# Side-chain variation in a nanobody against a PF06114 domain protein

A surface that mixes hydrocarbon with polar groups poses a problem of balance: a binder must shield the nonpolar parts from water without leaving buried donors and acceptors unpaired. The site considered here, on a PF06114 domain protein from Selenomonadaceae, is of this kind. Its helices present leucine, valine and alanine among serines and acidic residues, and the adjoining loops are largely polar.

Target sequence: MDIREIVSTLVAKYNTRNPFEIAEYRNIEIIHNELKSVLGYYTKYHRVQSIILNSDLPEHLESFVCAHELGHAICHPDINVQWLCEGTFYSKGKFERQANIFAVELLLPDDLLRVYPECTVYQLARSAGVPEEFVELKSV

Starting nanobody sequence: QLQLVESGGGLVQAGGSMRLSCAASGSISYYYMGWHRQAPGKQRELVAAIIYGLTFYDDSVKGRFTISRDNTKNTVYLQMNSLKVEDTAVYYCARGVLGEVAKTYWGQGTQVTVSS

Backbone model:
Amino acid sequence: MDIREIVSTLVAKYNTRNPFEIAEYRNIEIIHNELKSVLGYYTKYHRVQSIILNSDLPEHLESFVCAHELGHAICHPDINVQWLCEGTFYSKGKFERQANIFAVELLLPDDLLRVYPECTVYQLARSAGVPEEFVELKSV
Amino acid sequence: QLQLVESGGGLVQAGGSMRLSCAASGSISYYYMGWHRQAPGKQRELVAAIIYGLTFYDDSVKGRFTISRDNTKNTVYLQMNSLKVEDTAVYYCARGVLGEVAKTYWGQGTQVTVSS
């Protein structure tokens, strides 16, 4: 599965990198709820896809968590997956890694790196709302 | 259809200041937003751009112009200080997506005239 190509295709089709707009175009419902143990999750019930975001999410993380769950909706639509409470942004599974790659590629495109050659990739990630620990996913 | 409406242009004396606004009918978050200008007889040129919190300036305007945005108002601003006669141009607002340059939206432009 080529996550970069999937992201590139979505961006070309919908002319946006906004994960909330892509979810809307894909008829994926976004719901904010109190979630004591997780930052968000993706679920599918009777063909209705939903992204549930923790209503207590810090504003600067909302984009990345939404993009991560969108990655599940696009790449693994039949798997119900959620962020682990203790790890916040990390997961240990293949599917969680793919969803993180999806979010990084959506929010931190290579074109941004070319436009700011004097910035480190970590500075660009901070500006784009991508947590620093996921920056190494760009190299894969 | 996304609409971009520039305002704030007009006549100003050299050394003066002016603020341009660009109101978008849709979200500007996650988009490349830019100000371009076109002087009589010249090609349209990039003046300033912003994406996320990262800004660009053409060398001719660095230190004099400041681009900013208000995502809650879907509005981008260009603060122009220490204006020079050579800044006289029609200023255009643009919204684009990194990686998809063919689908850039443009405003109709606002005239800025700097008199000596």

Every structure and every effect on binding described here is computed by a predictive model, and none is measured. Residues are numbered sequentially along each chain, without an antibody numbering scheme. All mutations are in the nanobody's complementarity-determining regions (CDRs), and each design is compared with its parent, the best design up to that point.

## V97T

Binder V97, in CDR3, rests against the target loop residues N15 and T16. Replacing it with threonine is predicted to weaken binding. The design has no reliable pose from which to read contacts, but since threonine is nearly the same shape as valine, the added polarity is the likely cause.

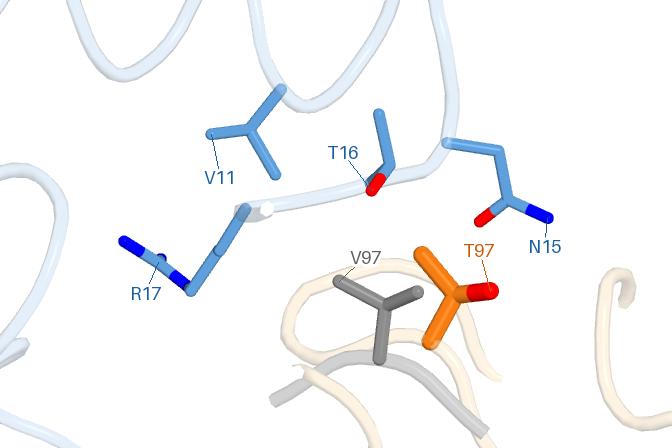
V97T superimposed on the parent's pose, with the old side chain in gray, the new one in orange and target V11, N15, T16 and R17 in blue. The close-ups each come from a single predicted structure, whose polar contacts are dashed; only those that persist from model to model count as bonds in the text.

## Y30T

In CDR1, binder Y30 lies against target N18, P19, S63 and L107 and forms a hydrogen bond with S63. With threonine in its place, predicted affinity decreases. The model cannot place this design with confidence. Although threonine retains a hydroxyl, it is probably too short to cover the surface that the ring spans.

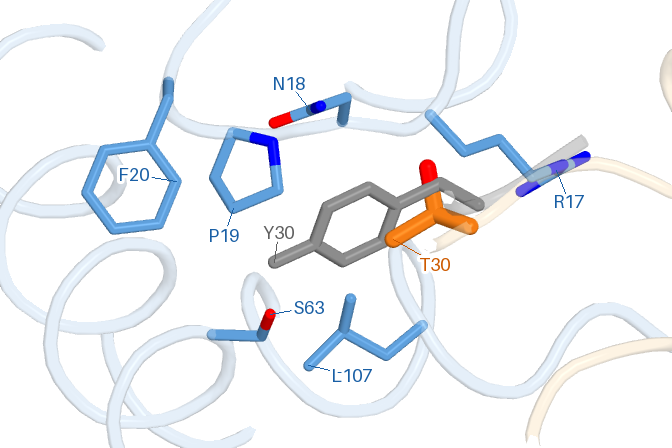
Y30T beside target N18, P19, S63 and L107.

## Y31K

The neighbouring binder residue, Y31, hydrogen-bonds to target T16 and E21 and also leans on T16. Mutation to lysine is predicted to diminish binding, and the resulting pose is uncertain. Lysine could in principle pair with E21, but a flexible charged chain seems a poor substitute for a hydroxyl held in position by a rigid ring.

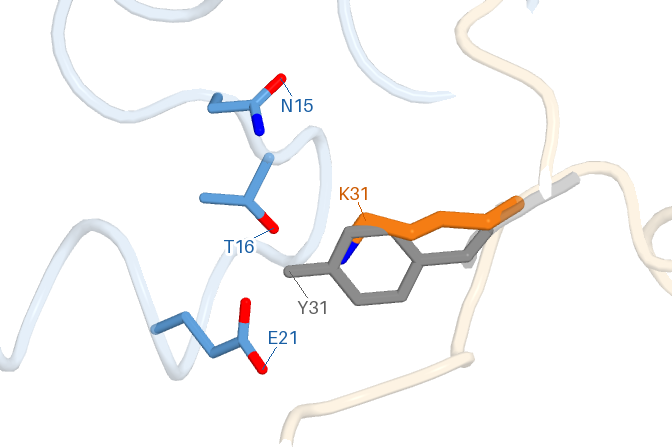
Y31K with target N15, T16 and E21.

## Y52M

This design puts methionine at binder Y52, a CDR2 residue that contacts target L112, S127 and A128 and hydrogen-bonds to the backbone of L107. Predicted affinity decreases. No dependable geometry emerges, though methionine lacks both the flat ring and the hydroxyl donor, and either loss could matter.

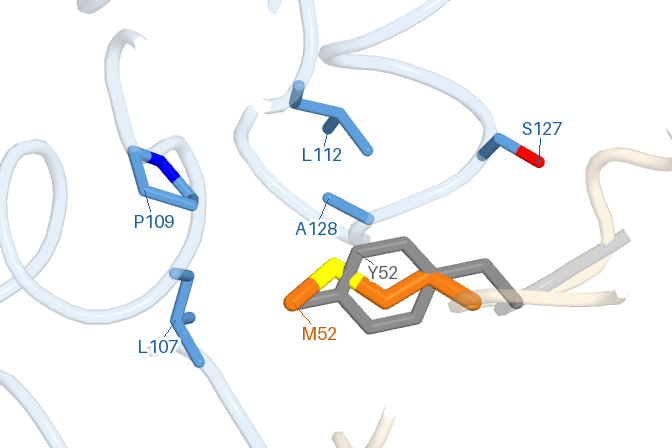
Y52M among target L107, P109, L112, S127 and A128.

## V97Y

Tyrosine now replaces binder V97, the compact side chain next to target N15 and T16. The mutation is predicted to weaken binding. Its contacts cannot be assigned reliably, but the space beside this target loop may be too tight for an aromatic ring.

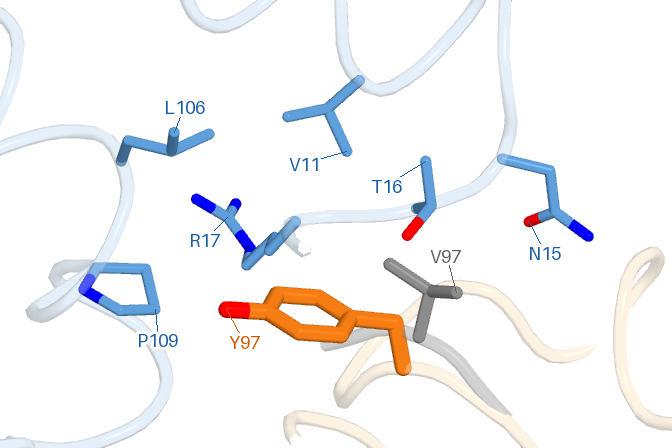
V97Y overlaid on the parent's pose, near target N15, T16, R17, L106 and P109.

## Y30F

Phenylalanine at binder position 30 keeps the ring of Y30 and removes the hydroxyl that bonds to target S63. This change is predicted to strengthen binding, and the design becomes the parent. F30 still lies against target N18, P19, S63 and L107. The ring therefore appears to be the useful part, while the hydrogen bond may not repay the cost of taking the hydroxyl out of water.

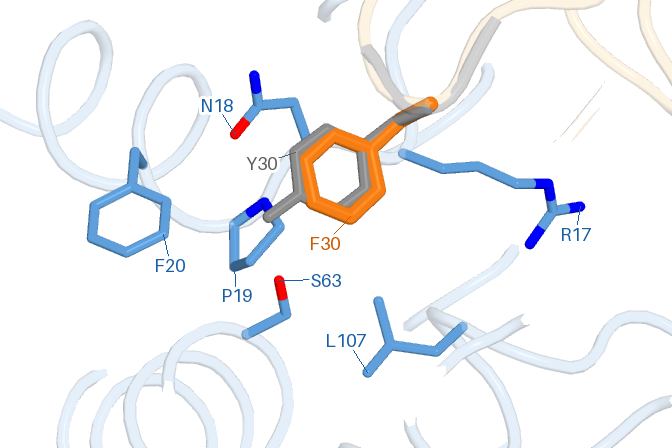
Y30F against target N18, P19, S63 and L107.

## L54F

Binder L54, in CDR2, sits among target L112, Y116, L124 and S127, with its backbone hydrogen-bonded to Y116. When it is enlarged to phenylalanine, predicted affinity decreases sharply. The model settles on no trustworthy pose. Since both residues are hydrophobic, the likely problem is shape, with a broad ring failing to fit where leucine does.

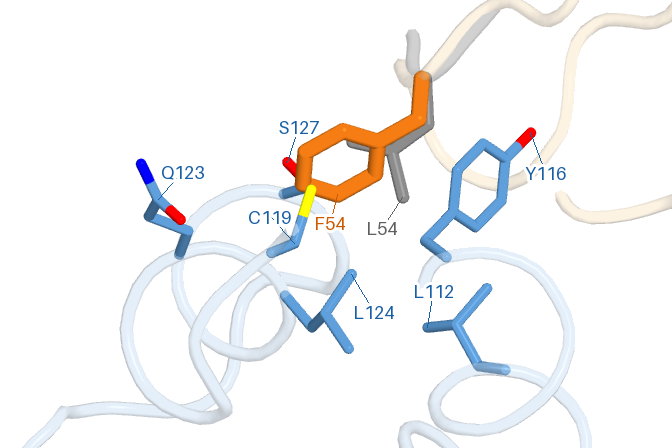
L54F placed on the parent's pose, with target L112, Y116, L124 and S127.

## G53D

Binder G53, also in CDR2, makes no consistent contact with the target. Introducing aspartate is predicted to boost binding greatly, and Y30F+G53D becomes the parent. D53 touches target S127 and forms a hydrogen bond with it. The gain plausibly comes from this added interaction, although replacing a flexible glycine may also steady the loop.

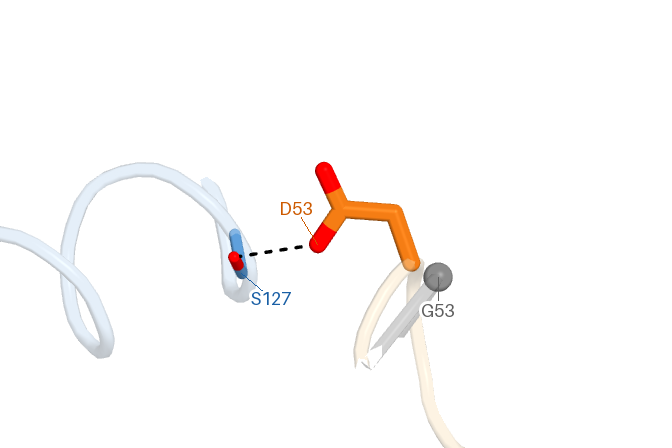
G53D next to target S127.

## F30K

Lysine is substituted for binder F30, whose ring covers target N18, P19, S63 and L107. A large decrease in predicted affinity follows, and the binding geometry is left unresolved. A charge is probably costly next to the target's proline and leucine, in keeping with the preference for phenylalanine over tyrosine.

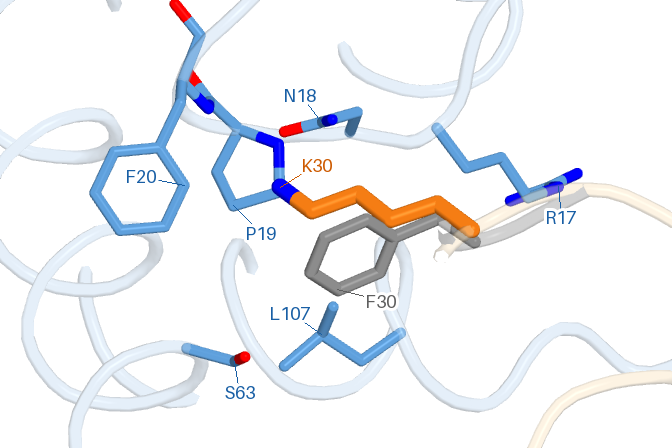
F30K superimposed on the parent's pose, beside target N18, P19, S63 and L107.

## F30L

Leucine offers the same target patch an aliphatic side chain in place of binder F30. It is predicted to weaken binding severely. Without a credible pose the reason remains an inference, but hydrophobicity alone seems insufficient. Taken together, the variants at this position point to a need for the reach and flat face of an aromatic ring.

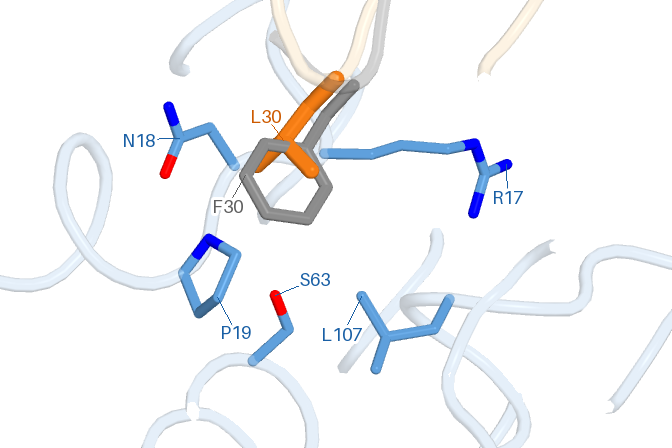
F30L overlaid on the parent's pose, with target N18, P19, S63 and L107.

## V97P

In the current parent, binder V97 touches target R17 as well as N15 and T16. Proline here is predicted to diminish binding greatly. The new contacts are unknown because the pose is unreliable. Proline removes a backbone NH and restricts the chain, so it may distort CDR3 where binder L98 and G99 form backbone hydrogen bonds to target R17 and D111.

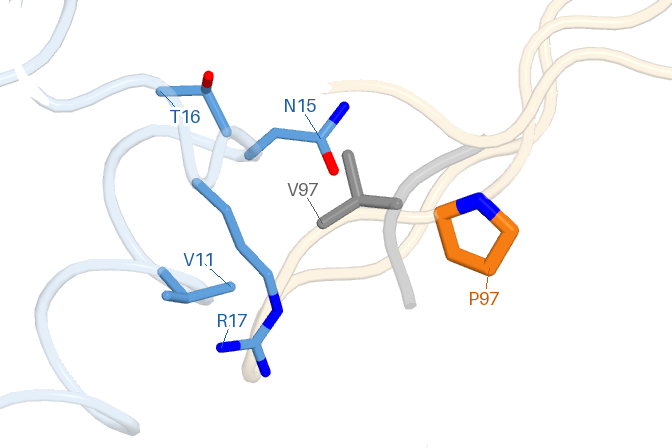
V97P placed on the parent's pose, near target V11, N15, T16 and R17.

## F56A

Binder F56, in CDR2, only grazes target Y116. Truncating it to alanine leaves predicted affinity essentially unchanged, and the parent is retained. A56 makes similarly marginal contact with Y116, which suggests that the phenyl ring contributes little at this position.

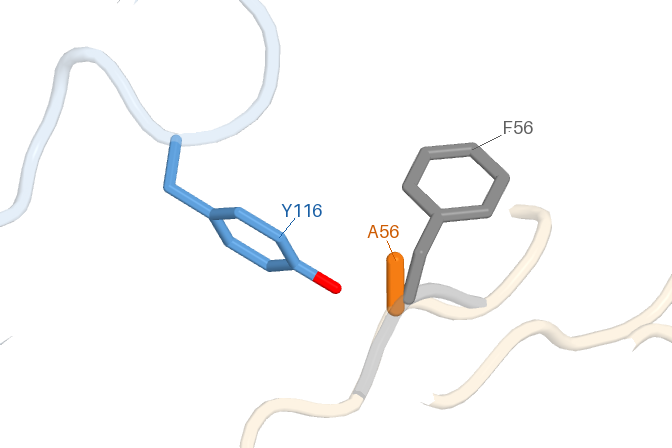
F56A beside target Y116.

## G99S

Serine adds a small side chain at binder G99, the CDR3 residue whose backbone bonds to target D111. Predicted affinity decreases. The backbone bond survives, but contacts shift elsewhere: binder E100 leaves target A12, and binder K103 leaves target N15. Meanwhile binder F30, I51 and V101 gain contact with target R17, L112 and A12, respectively. The side chain may nudge the loop into a less favourable arrangement despite these gains.

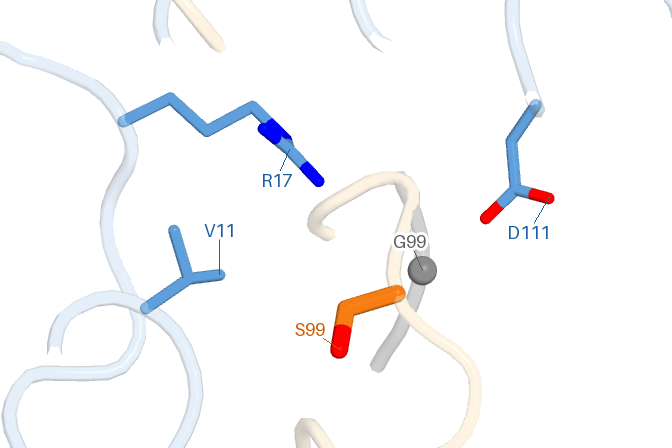
G99S with target V11, R17 and D111.

## T55I

Binder T55, in CDR2, has only glancing contact with target Y116. Its replacement by isoleucine is predicted to diminish binding. I55 brushes Y116 just as lightly, so the contacts do not explain the result.

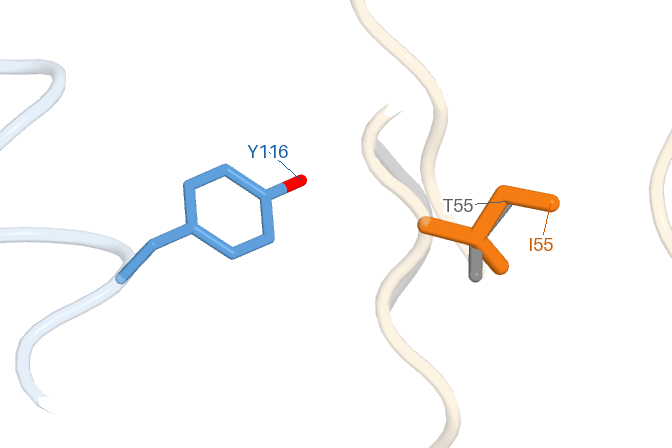
T55I near target Y116.

## F56K

This design places lysine at binder F56, whose ring scarcely reaches target Y116. Predicted affinity increases substantially, making Y30F+G53D+F56K the parent. K56 lies along target V115 and Y116 and hydrogen-bonds to the backbone of V115. Because removing the ring with alanine is neutral, the benefit probably comes from what lysine adds: a long chain that can follow the surface and a terminal donor for a backbone carbonyl.

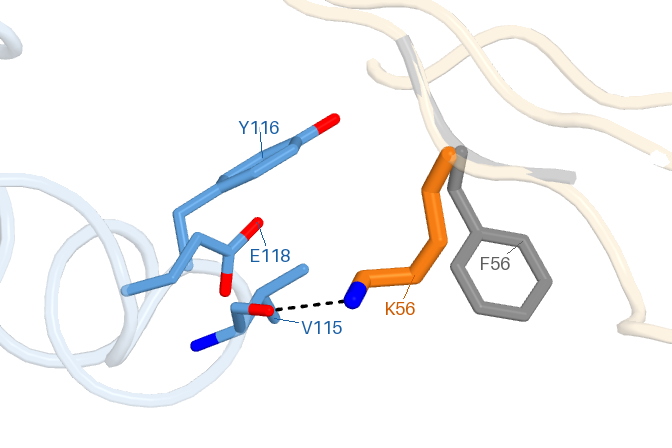
F56K with target V115, Y116 and E118.

## D53S

Binder D53, which touches and hydrogen-bonds to target S127, is changed to serine. Predicted binding stays about the same, so aspartate is kept. S53 bonds to S127 through both its side chain and its backbone. The negative charge thus seems dispensable, provided that a small polar residue still engages the target serine.

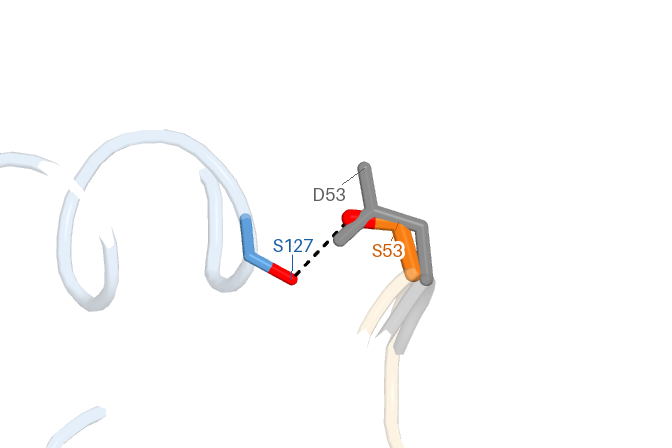
D53S next to target S127.

## G99R

Arginine brings a long, charged side chain to binder G99, which meets target D111 through its backbone. The mutation is predicted to weaken binding. R99 keeps that hydrogen bond and reaches target V11 and A12, but binder E100 loses its contact with A12. Serine causes the same loss, suggesting that a side chain here, whether small or large, disturbs a loop shape that glycine permits.

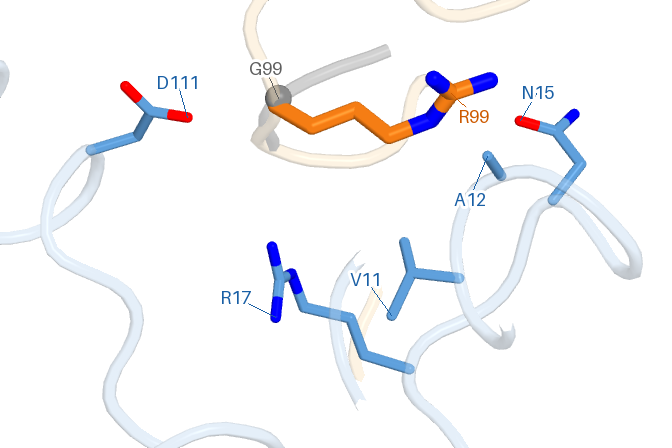
G99R among target V11, A12, N15, R17 and D111.

## Y30F+G53D+F56K

The best design of the series carries Y30F+G53D+F56K. It is predicted to bind far more strongly than the starting nanobody, and its interface is modelled with confidence.

Final sequence: QLQLVESGGGLVQAGGSMRLSCAASGSISFYYMGWHRQAPGKQRELVAAIIYDLTKYDDSVKGRFTISRDNTKNTVYLQMNSLKVEDTAVYYCARGVLGEVAKTYWGQGTQVTVSS

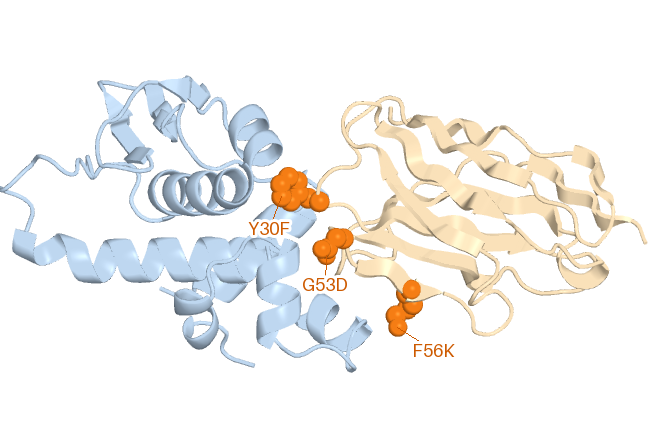
The whole final complex, with the target in pale blue, the binder in pale orange and the side chains of Y30F+G53D+F56K as orange spheres.

The predictions favour a binder that covers this target's nonpolar patches with closely matched shapes. Binder position 30 needs an aromatic ring against target P19 and L107, with phenylalanine preferred to tyrosine. Binder L54 suits the hollow formed by target L112, Y116 and L124, and a compact, nonpolar V97 suits the target loop from N15 to R17. Tyrosine is favoured at binder positions 31 and 52, where it combines packing with hydrogen bonds.

Around these residues, the predictions favour polar side chains that reach a definite partner: aspartate or serine at binder position 53 for target S127, and lysine at position 56 for the backbone of target V115. In CDR3, they favour keeping glycine at position 99, whose backbone already engages target D111.

The binder changes to avoid, on these predictions, are a nonaromatic residue at 30, lysine at 31, methionine at 52, a bulky ring at 54, isoleucine at 55, threonine, tyrosine or proline at 97, and an added side chain at 99, even one that brings new contacts.